Client: The target is a CZB domain-containing protein from Gammaproteobacteria, possibly just one domain of it: MDHVVWKMDVYRVMLGLSNKSPEDFADHTMCRLGKWYYEGEGNNKYTSFSAFKKLEKPHAEVHRNGLAALNANLEGDKQTAAHHLALMEAASFEVVEQLSQLSHQIAGEVSLSKNHTELF

The starting binder is a nanobody: QVQLQESGGGLVQAGGSLRLSCAASGRTLSTDSVAWFRQTPGKEREFVAAILAGGGITLYADSVKGRLTISRGNAKNTVSLQMNVLKPDDTAVYYCAALGGFSLSDVLYWGQGTQVTVSS

Structure prediction before any mutation:
Amino acid sequence: MDHVVWKMDVYRVMLGLSNKSPEDFADHTMCRLGKWYYEGEGNNKYTSFSAFKKLEKPHAEVHRNGLAALNANLEGDKQTAAHHLALMEAASFEVVEQLSQLSHQIAGEVSLSKNHTELF
Amino acid sequence: QVQLQESGGGLVQAGGSLRLSCAASGRTLSTDSVAWFRQTPGKEREFVAAILAGGGITLYADSVKGRLTISRGNAKNTVSLQMNVLKPDDTAVYYCAALGGFSLSDVLYWGQGTQVTVSS
């Protein structure tokens, strides 16, 4: 999942394992999940599902808080960085939850379609 | 007084496995970011693996990816390093470290070290 890879890069910078700058991190519209959501198959097929609609805000919050943590880290403000990492993790959890619910909603619609077809 | 103690080191043949454990007294490791380092004589300690506070995010040095797994112990207050497919180059003293934040340069406490020796 691209937002998980994006998040791991944040932690690599925080740990000192990467010298990637905040400017090198994609915003939520340009990562792979964002492209799927706004321009790709997600936007073409799933906009009617409640879980799809609920993805946008927490996905944007992952990127916003990850960047805020990186900027706080550059300024040496460990408490602010930790605060934003916690918010990033909470948002990441919500993204995962909504992706899981989306899969369930899609599977439920397919099951209903299949049952209706079989009755005919 | 905070104490970190590694265990599980020893002599093993190449291709073998060991499981290292880091136990803490005087501090709760389950809420810390914890890292493993290793050191060969005449060299600086090198990063091996970390498990981060909050979410259980794990990171690894490139030289050990796919062979080593860091995890938290179910009994709480321990962190383990499962080491598989060991190579002679893995021979070192292994140290666990409790981090003050998310930076490898901010080590609060070091363990005593445990020797791992991989024979060909």

How does it sit?

Consultant: Every structure and change in binding here is a prediction, not a measurement, and numbering runs sequentially along each chain rather than by an antibody scheme. The nanobody covers a largely helical, hydrophobic patch. From CDR2, Leu52, Ile57 and Leu59 gather around the target's Tyr11, with Met8, Arg12 and Leu15 alongside. From CDR3, Phe102 lies against target Tyr11, Ala82 and Leu85, and Leu104 against Leu15 and the loop residue Leu17. Both form backbone hydrogen bonds with Leu15, while Asp106 makes a salt bridge to target Lys78. In the framework, Phe47 touches target Leu17, and Lys65 sits near the likewise positive target Arg12.

Client: Is binding lost with L52I, in CDR2?

Consultant: No, it's predicted to be preserved. Leucine meets target Tyr11 and Leu15, whereas isoleucine, branching nearer the backbone, meets only Tyr11. That loss appears to cost little. The starting design remains the current lead.

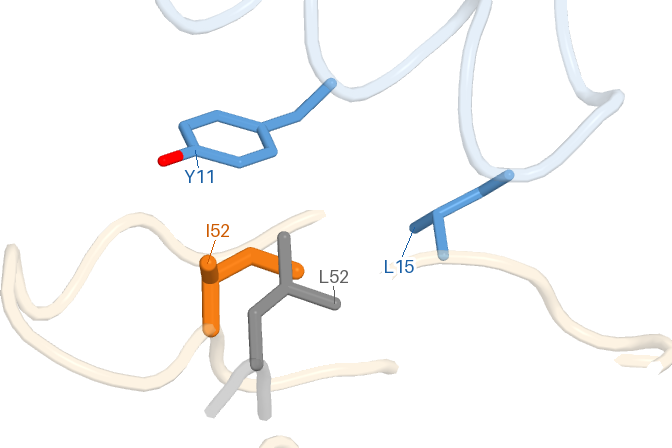
L52I beside target Tyr11 and Leu15, with the old side chain gray, the new one orange and target residues blue. Here and below, any dashes link polar atoms that lie close in one sampled model; the discussion ignores those that don't recur across predictions.

Client: Is L52Y+L104H an upgrade over the current lead?

Consultant: No, the prediction is a steep downgrade, with no reliable bound structure. Both leucines rest against target Leu15, and both give way to more polar rings. Either could disturb that oily contact, so the blame can't be assigned.

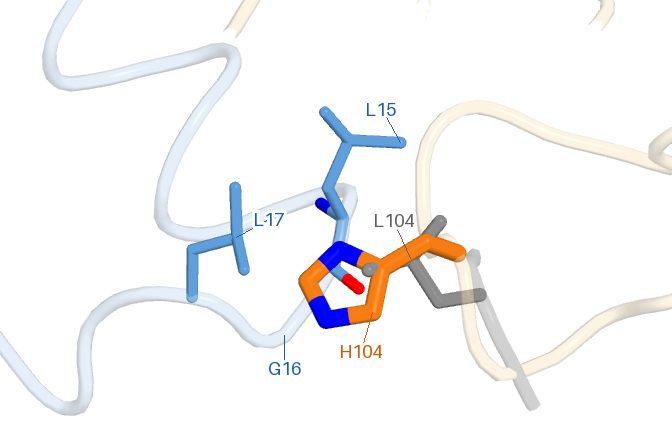
L104H laid onto the earlier design's pose, with target Leu15, Gly16 and Leu17.

Client: Following L59V, in CDR2, how does the binder compare?

Consultant: It's expected to bind better, and becomes the current lead. Leucine spreads across target Met8, Tyr11, Arg12 and Leu15; valine touches only Leu15. The binder's Lys65 also no longer sits close to target Arg12. Perhaps the shorter side chain lets the surfaces settle more comfortably, despite touching less.

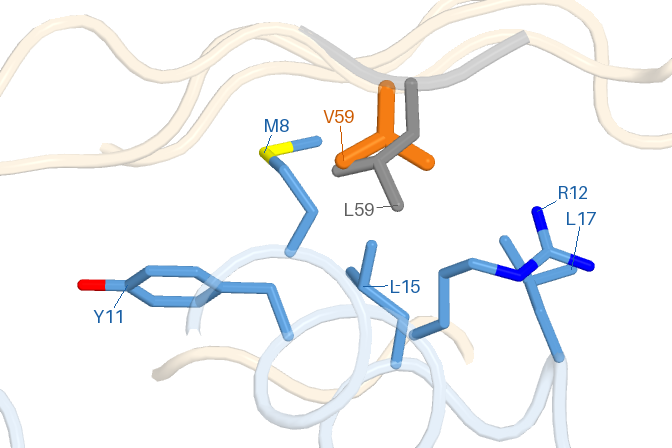
L59V with target Met8, Tyr11, Arg12, Leu15 and Leu17.

Client: Verdict on G55Y+L104A?

Consultant: Strongly detrimental in the prediction, which finds no convincing placement. Gly55 in CDR2 only grazes target Glu89, and tyrosine adds bulk while restricting the backbone. Alanine at 104 removes most of the side chain covering target Leu15 and Leu17. Either might be responsible.

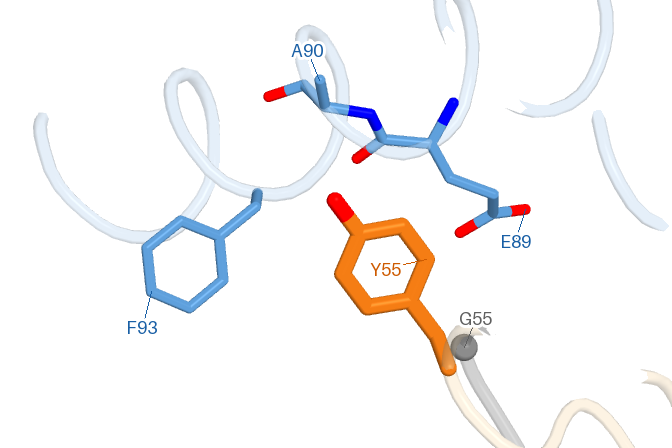
G55Y laid onto the earlier design's pose, with target Glu89, Ala90 and Phe93.

Client: Is A53P+F102Y an improvement or a regression?

Consultant: A predicted improvement, and both changes carry forward. Neither residue at 53 makes lasting target contact, though proline may stiffen CDR2. Tyr102 keeps what phenylalanine has in the current lead: target Tyr11, Met14, Ala82 and Leu85, plus the backbone bond to Leu15. Elsewhere, binder Ile57 reaches target Glu89 and binder Leu52 leaves target Leu15. The contacts don't reveal which change helps.

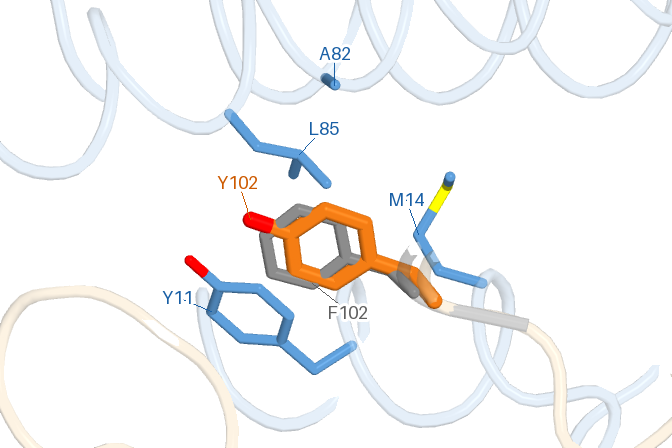
F102Y among target Tyr11, Met14, Ala82 and Leu85.

Client: Does L99D, in CDR3, cost binding?

Consultant: Yes, predicted binding declines sharply, and the complex can't be modelled with confidence. Leu99 only brushes target Leu15, so lost contact explains little. A charge beside that hydrophobic residue may be costly, or aspartate may unsettle CDR3.

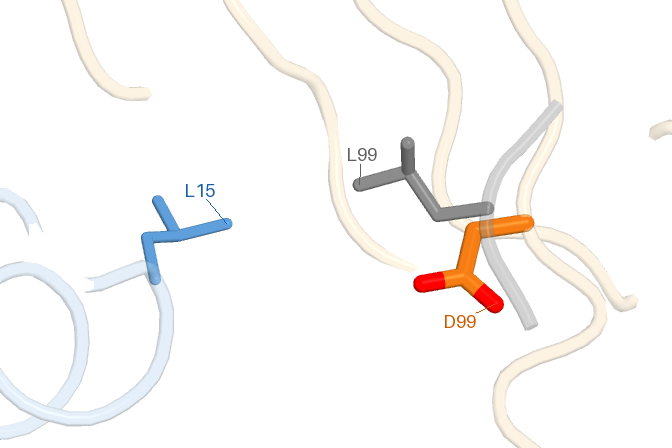
L99D laid onto the earlier design's pose, with target Leu15.

Client: Would A50L+Y102D be an upgrade?

Consultant: No, it's a major computed downgrade, without a dependable binding arrangement. Ala50 in CDR2 already touches target Leu15, so leucine may crowd it. Aspartate at 102 puts a short acid where a ring lies against target Tyr11, Met14, Ala82 and Leu85. Both are plausible causes.

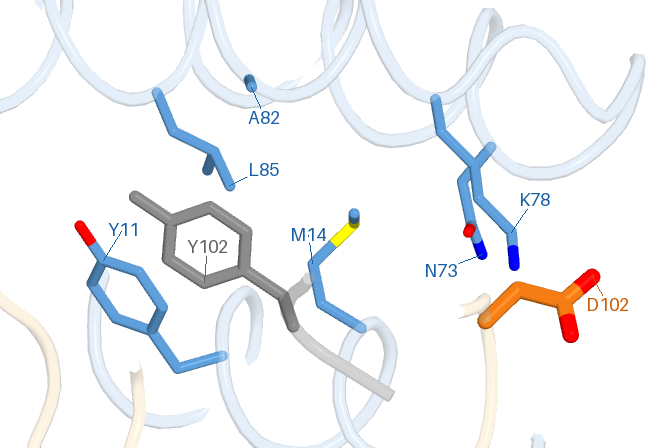
Y102D laid onto the earlier design's pose, with target Tyr11, Met14, Ala82 and Leu85.

Client: How does the binder compare after L104N?

Consultant: It's predicted to bind far worse, and its position on the target becomes uncertain. Asparagine is close to leucine in size, but its amide wants hydrogen-bond partners, which the side chains of target Leu15 and Leu17 can't offer. As a lone change, it suggests that hydrophobicity matters at 104.

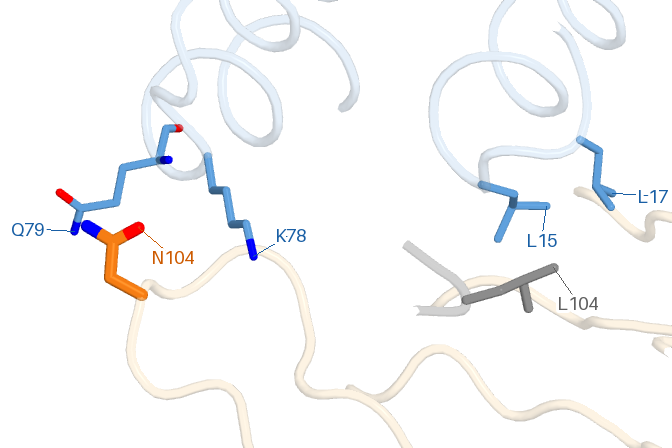
L104N laid onto the earlier design's pose, with target Leu15, Leu17, Lys78 and Gln79.

Client: And the verdict on Y102R?

Consultant: Very detrimental, as modelled, with no trustworthy complex. Arginine replaces the ring with a flexible, positively charged chain. That probably suits neither the nonpolar surface of target Met14, Ala82 and Leu85 nor the positive Lys78 nearby.

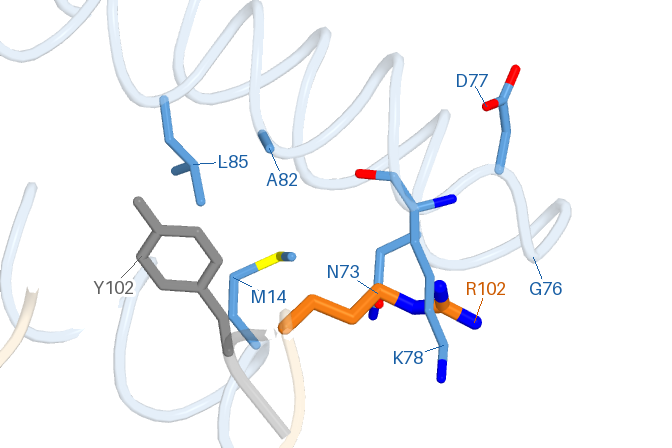
Y102R laid onto the earlier design's pose, with target Met14, Lys78, Ala82 and Leu85.

Client: Is I57F+L104Y a step forward or back?

Consultant: A long step back for predicted binding, and no clear docking emerges. Ile57 fits against target Met8, Tyr11 and Glu89, and Leu104 against Leu15 and Leu17. Larger, rigid rings may overfill either spot, but the pair doesn't tell us which.

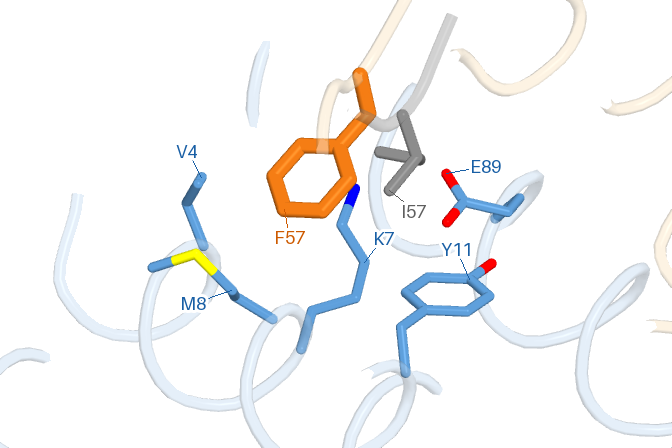
I57F with target Val4, Lys7, Met8, Tyr11 and Glu89.

Client: Is binding lost with G54A+Y102F?

Consultant: Yes, it's expected to decline. In CDR2, residue 54 skims target Glu89 as either glycine or alanine. Phe102 keeps target Met14, Ala82, Leu85 and the backbone bond, but loses Tyr11. That hints at a benefit from tyrosine, although alanine could instead be straining a loop that needs glycine's freedom.

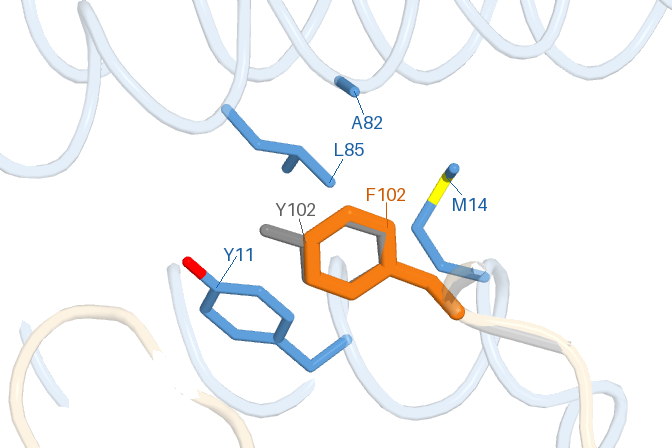
Y102F among target Tyr11, Met14, Ala82 and Leu85.

Client: Is I57P+D106R an upgrade over the current lead?

Consultant: No, it's a predicted downgrade. Pro57 still meets target Met8 and Tyr11 but loses Glu89. At 106, the salt bridge to target Lys78 becomes a meeting of two positive charges. Repulsion is a natural suspect, though proline may contribute.

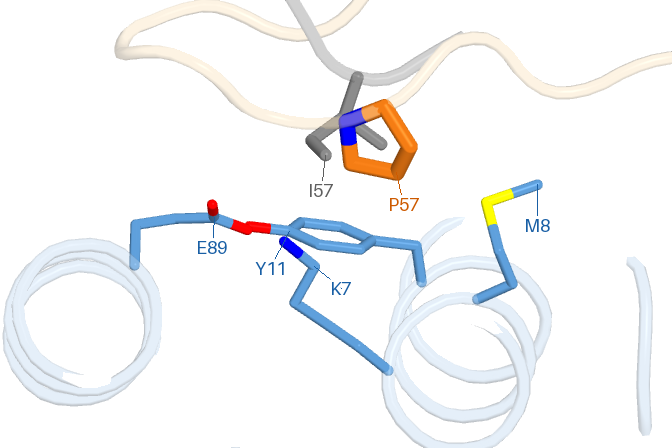
I57P with target Lys7, Met8, Tyr11 and Glu89.

Client: Following I57S+V59L, where does binding stand?

Consultant: Weaker than the current lead's, by prediction. Ser57 keeps target Met8 and Tyr11 and adds hydrogen bonds to Lys7 and Glu89. Leu59 regains its broad contacts, and binder Lys65 returns to the vicinity of target Arg12. Since this undoes an earlier gain at 59, serine's own effect is unclear.

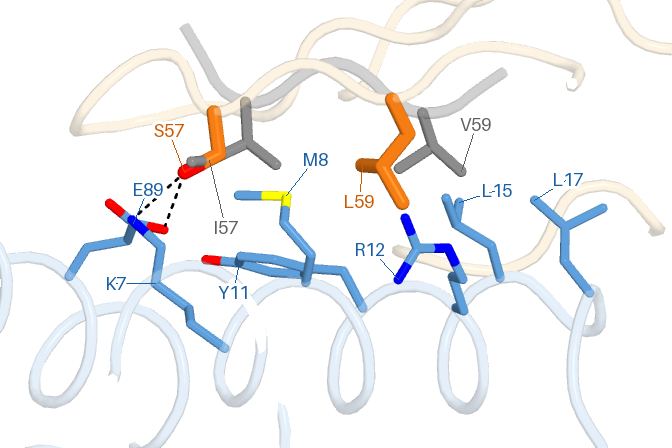
V59L and I57S with target Lys7, Met8, Tyr11, Arg12, Leu15 and Glu89.

Client: Verdict on L52M?

Consultant: Beneficial in the prediction, making this the current lead. Leu52 at this stage touches only target Tyr11, while the longer, unbranched methionine reaches Leu15 too. The backbone of binder Gly55 gains a hydrogen bond to target Glu89, Ile57 trades Glu89 for target Lys7, and Val59 picks up target Arg12. Because L52I gives up Leu15 at no evident cost, the benefit may lie in this wider settling of CDR2.

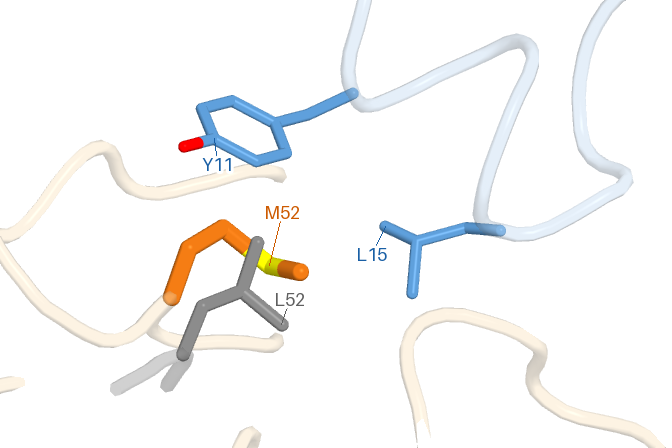
L52M beside target Tyr11 and Leu15.

Client: Is Y102M an improvement or a regression?

Consultant: A large predicted regression. Methionine keeps target Tyr11, Met14, Leu85 and the backbone bond, but misses Ala82, and binder Gly55 loses its bond to target Glu89. Hydrophobicity alone seems insufficient here; the ring's flat, rigid shape probably matters.

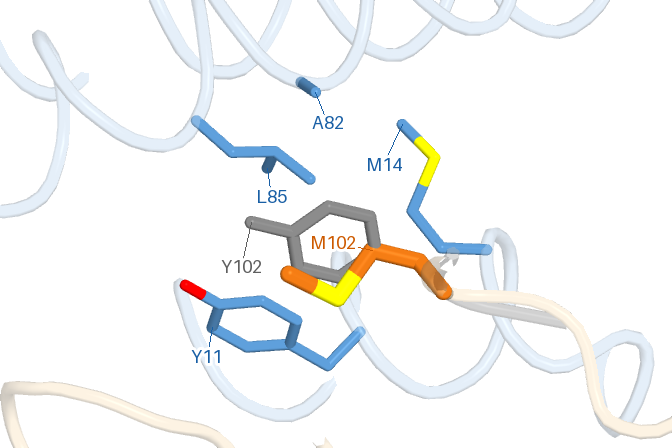
Y102M among target Tyr11, Met14, Ala82 and Leu85.

Client: Does binding suffer with L104V+D106E?

Consultant: Yes, the modelled drop is severe. Val104 still touches target Leu15, but loses Leu17 and the backbone bond to Leu15. Glu106 forms a salt bridge with target Lys78, which Asp106 now only skirts, and binder Gly55 lets go of target Glu89. The shortened 104 looks the likelier cause, though it isn't isolated, and the bridge doesn't rescue the pair.

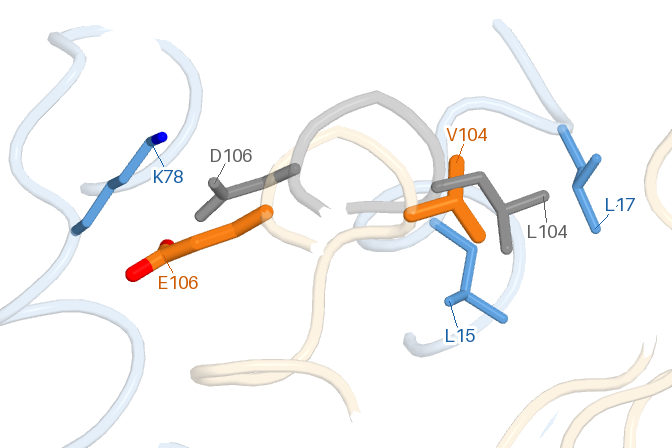
L104V and D106E with target Leu15, Leu17 and Lys78.

Client: Does I57S+Y102W count as an upgrade?

Consultant: No, it's predicted to be a heavy downgrade. Ser57 hydrogen-bonds to target Lys7 and Glu89 but gives up Met8. Trp102 loses target Tyr11 and the backbone bond to Leu15, perhaps because it's too bulky to sit as tyrosine does. Binder Val59 gains target Tyr11 and the backbone of binder Tyr60 bonds to target Arg12, while the Gly55 bond disappears. The new polar contacts apparently can't compensate, and neither change can be blamed alone.

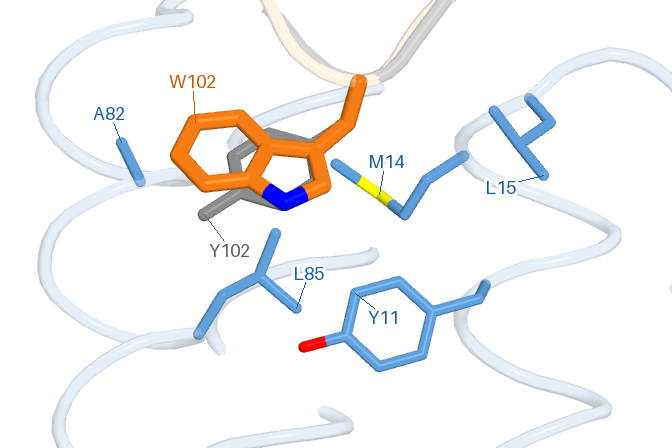
Y102W with target Tyr11, Met14, Leu15, Ala82 and Leu85.

Client: How does the binder compare following I57L+Y102M?

Consultant: It's expected to bind much worse, with no credible bound model. Y102M is already very damaging alone, so it could account for the drop. Whether leucine can replace Ile57 against target Lys7, Met8 and Tyr11 stays open.

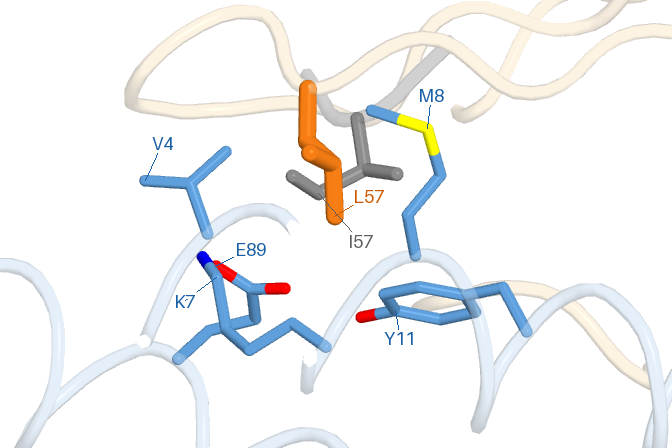
I57L with target Val4, Lys7, Met8, Tyr11 and Glu89.

Client: Verdict on V59L?

Consultant: Detrimental to predicted binding. Leucine keeps valine's contacts with target Arg12 and Leu15 and adds Tyr11, yet binder Gly55 loses its bond to target Glu89. No clash of charges involving binder Lys65 appears this time, so valine's advantage is more likely a matter of fit.

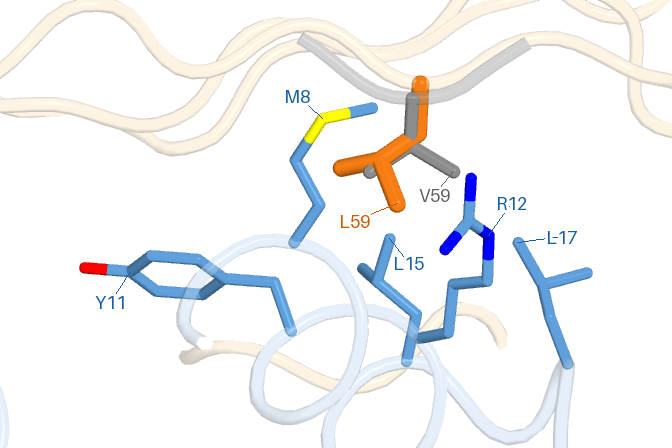
V59L with target Met8, Tyr11, Arg12, Leu15 and Leu17.

Client: Which design comes out best overall?

Consultant: The one carrying L52M+A53P+L59V+F102Y: QVQLQESGGGLVQAGGSLRLSCAASGRTLSTDSVAWFRQTPGKEREFVAAIMPGGGITVYADSVKGRLTISRGNAKNTVSLQMNVLKPDDTAVYYCAALGGYSLSDVLYWGQGTQVTVSS

It's predicted to bind far better than the starting nanobody, though confidence in its modelled interface is only moderate.

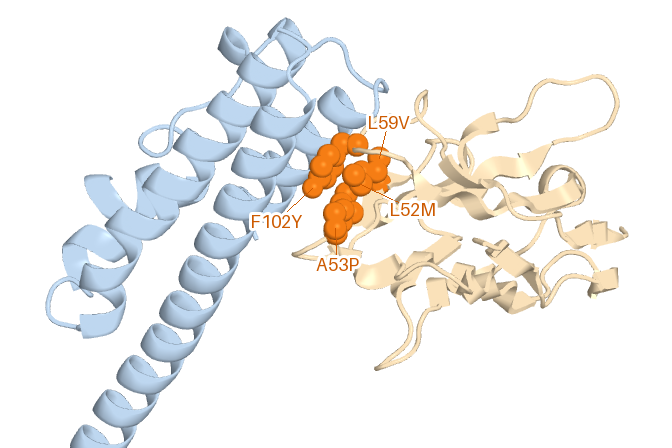
The whole final complex, with the target pale blue, the binder pale orange and the side chains that differ from the start as orange spheres.

Client: So what does this target want from a binder?

Consultant: The predictions favor closely fitted hydrophobic cover around its Tyr11 and Leu15, with binder positions 102 and 104 carrying the CDR3 side and both bonding to the Leu15 backbone. At 102 they favor a single aromatic ring, possibly tyrosine over phenylalanine, lying against target Tyr11, Met14, Ala82 and Leu85. At 104 they favor leucine across target Leu15 and Leu17; every replacement fares badly, though only asparagine is tried alone.

In CDR2, they favor flexible methionine at 52 and compact valine at 59. Ile57 is worth keeping, as are Pro53 and the glycines at 54 and 55, although their individual contributions remain unresolved.

They argue against charge at 99 or 102, methionine at 102, a polar side chain at 104 and, more tentatively, bulkier rings around the patch or a positive residue facing target Lys78. Extra contacts, hydrogen bonds and salt bridges don't by themselves bring better predicted binding here; the fit of the hydrophobic center seems to matter more.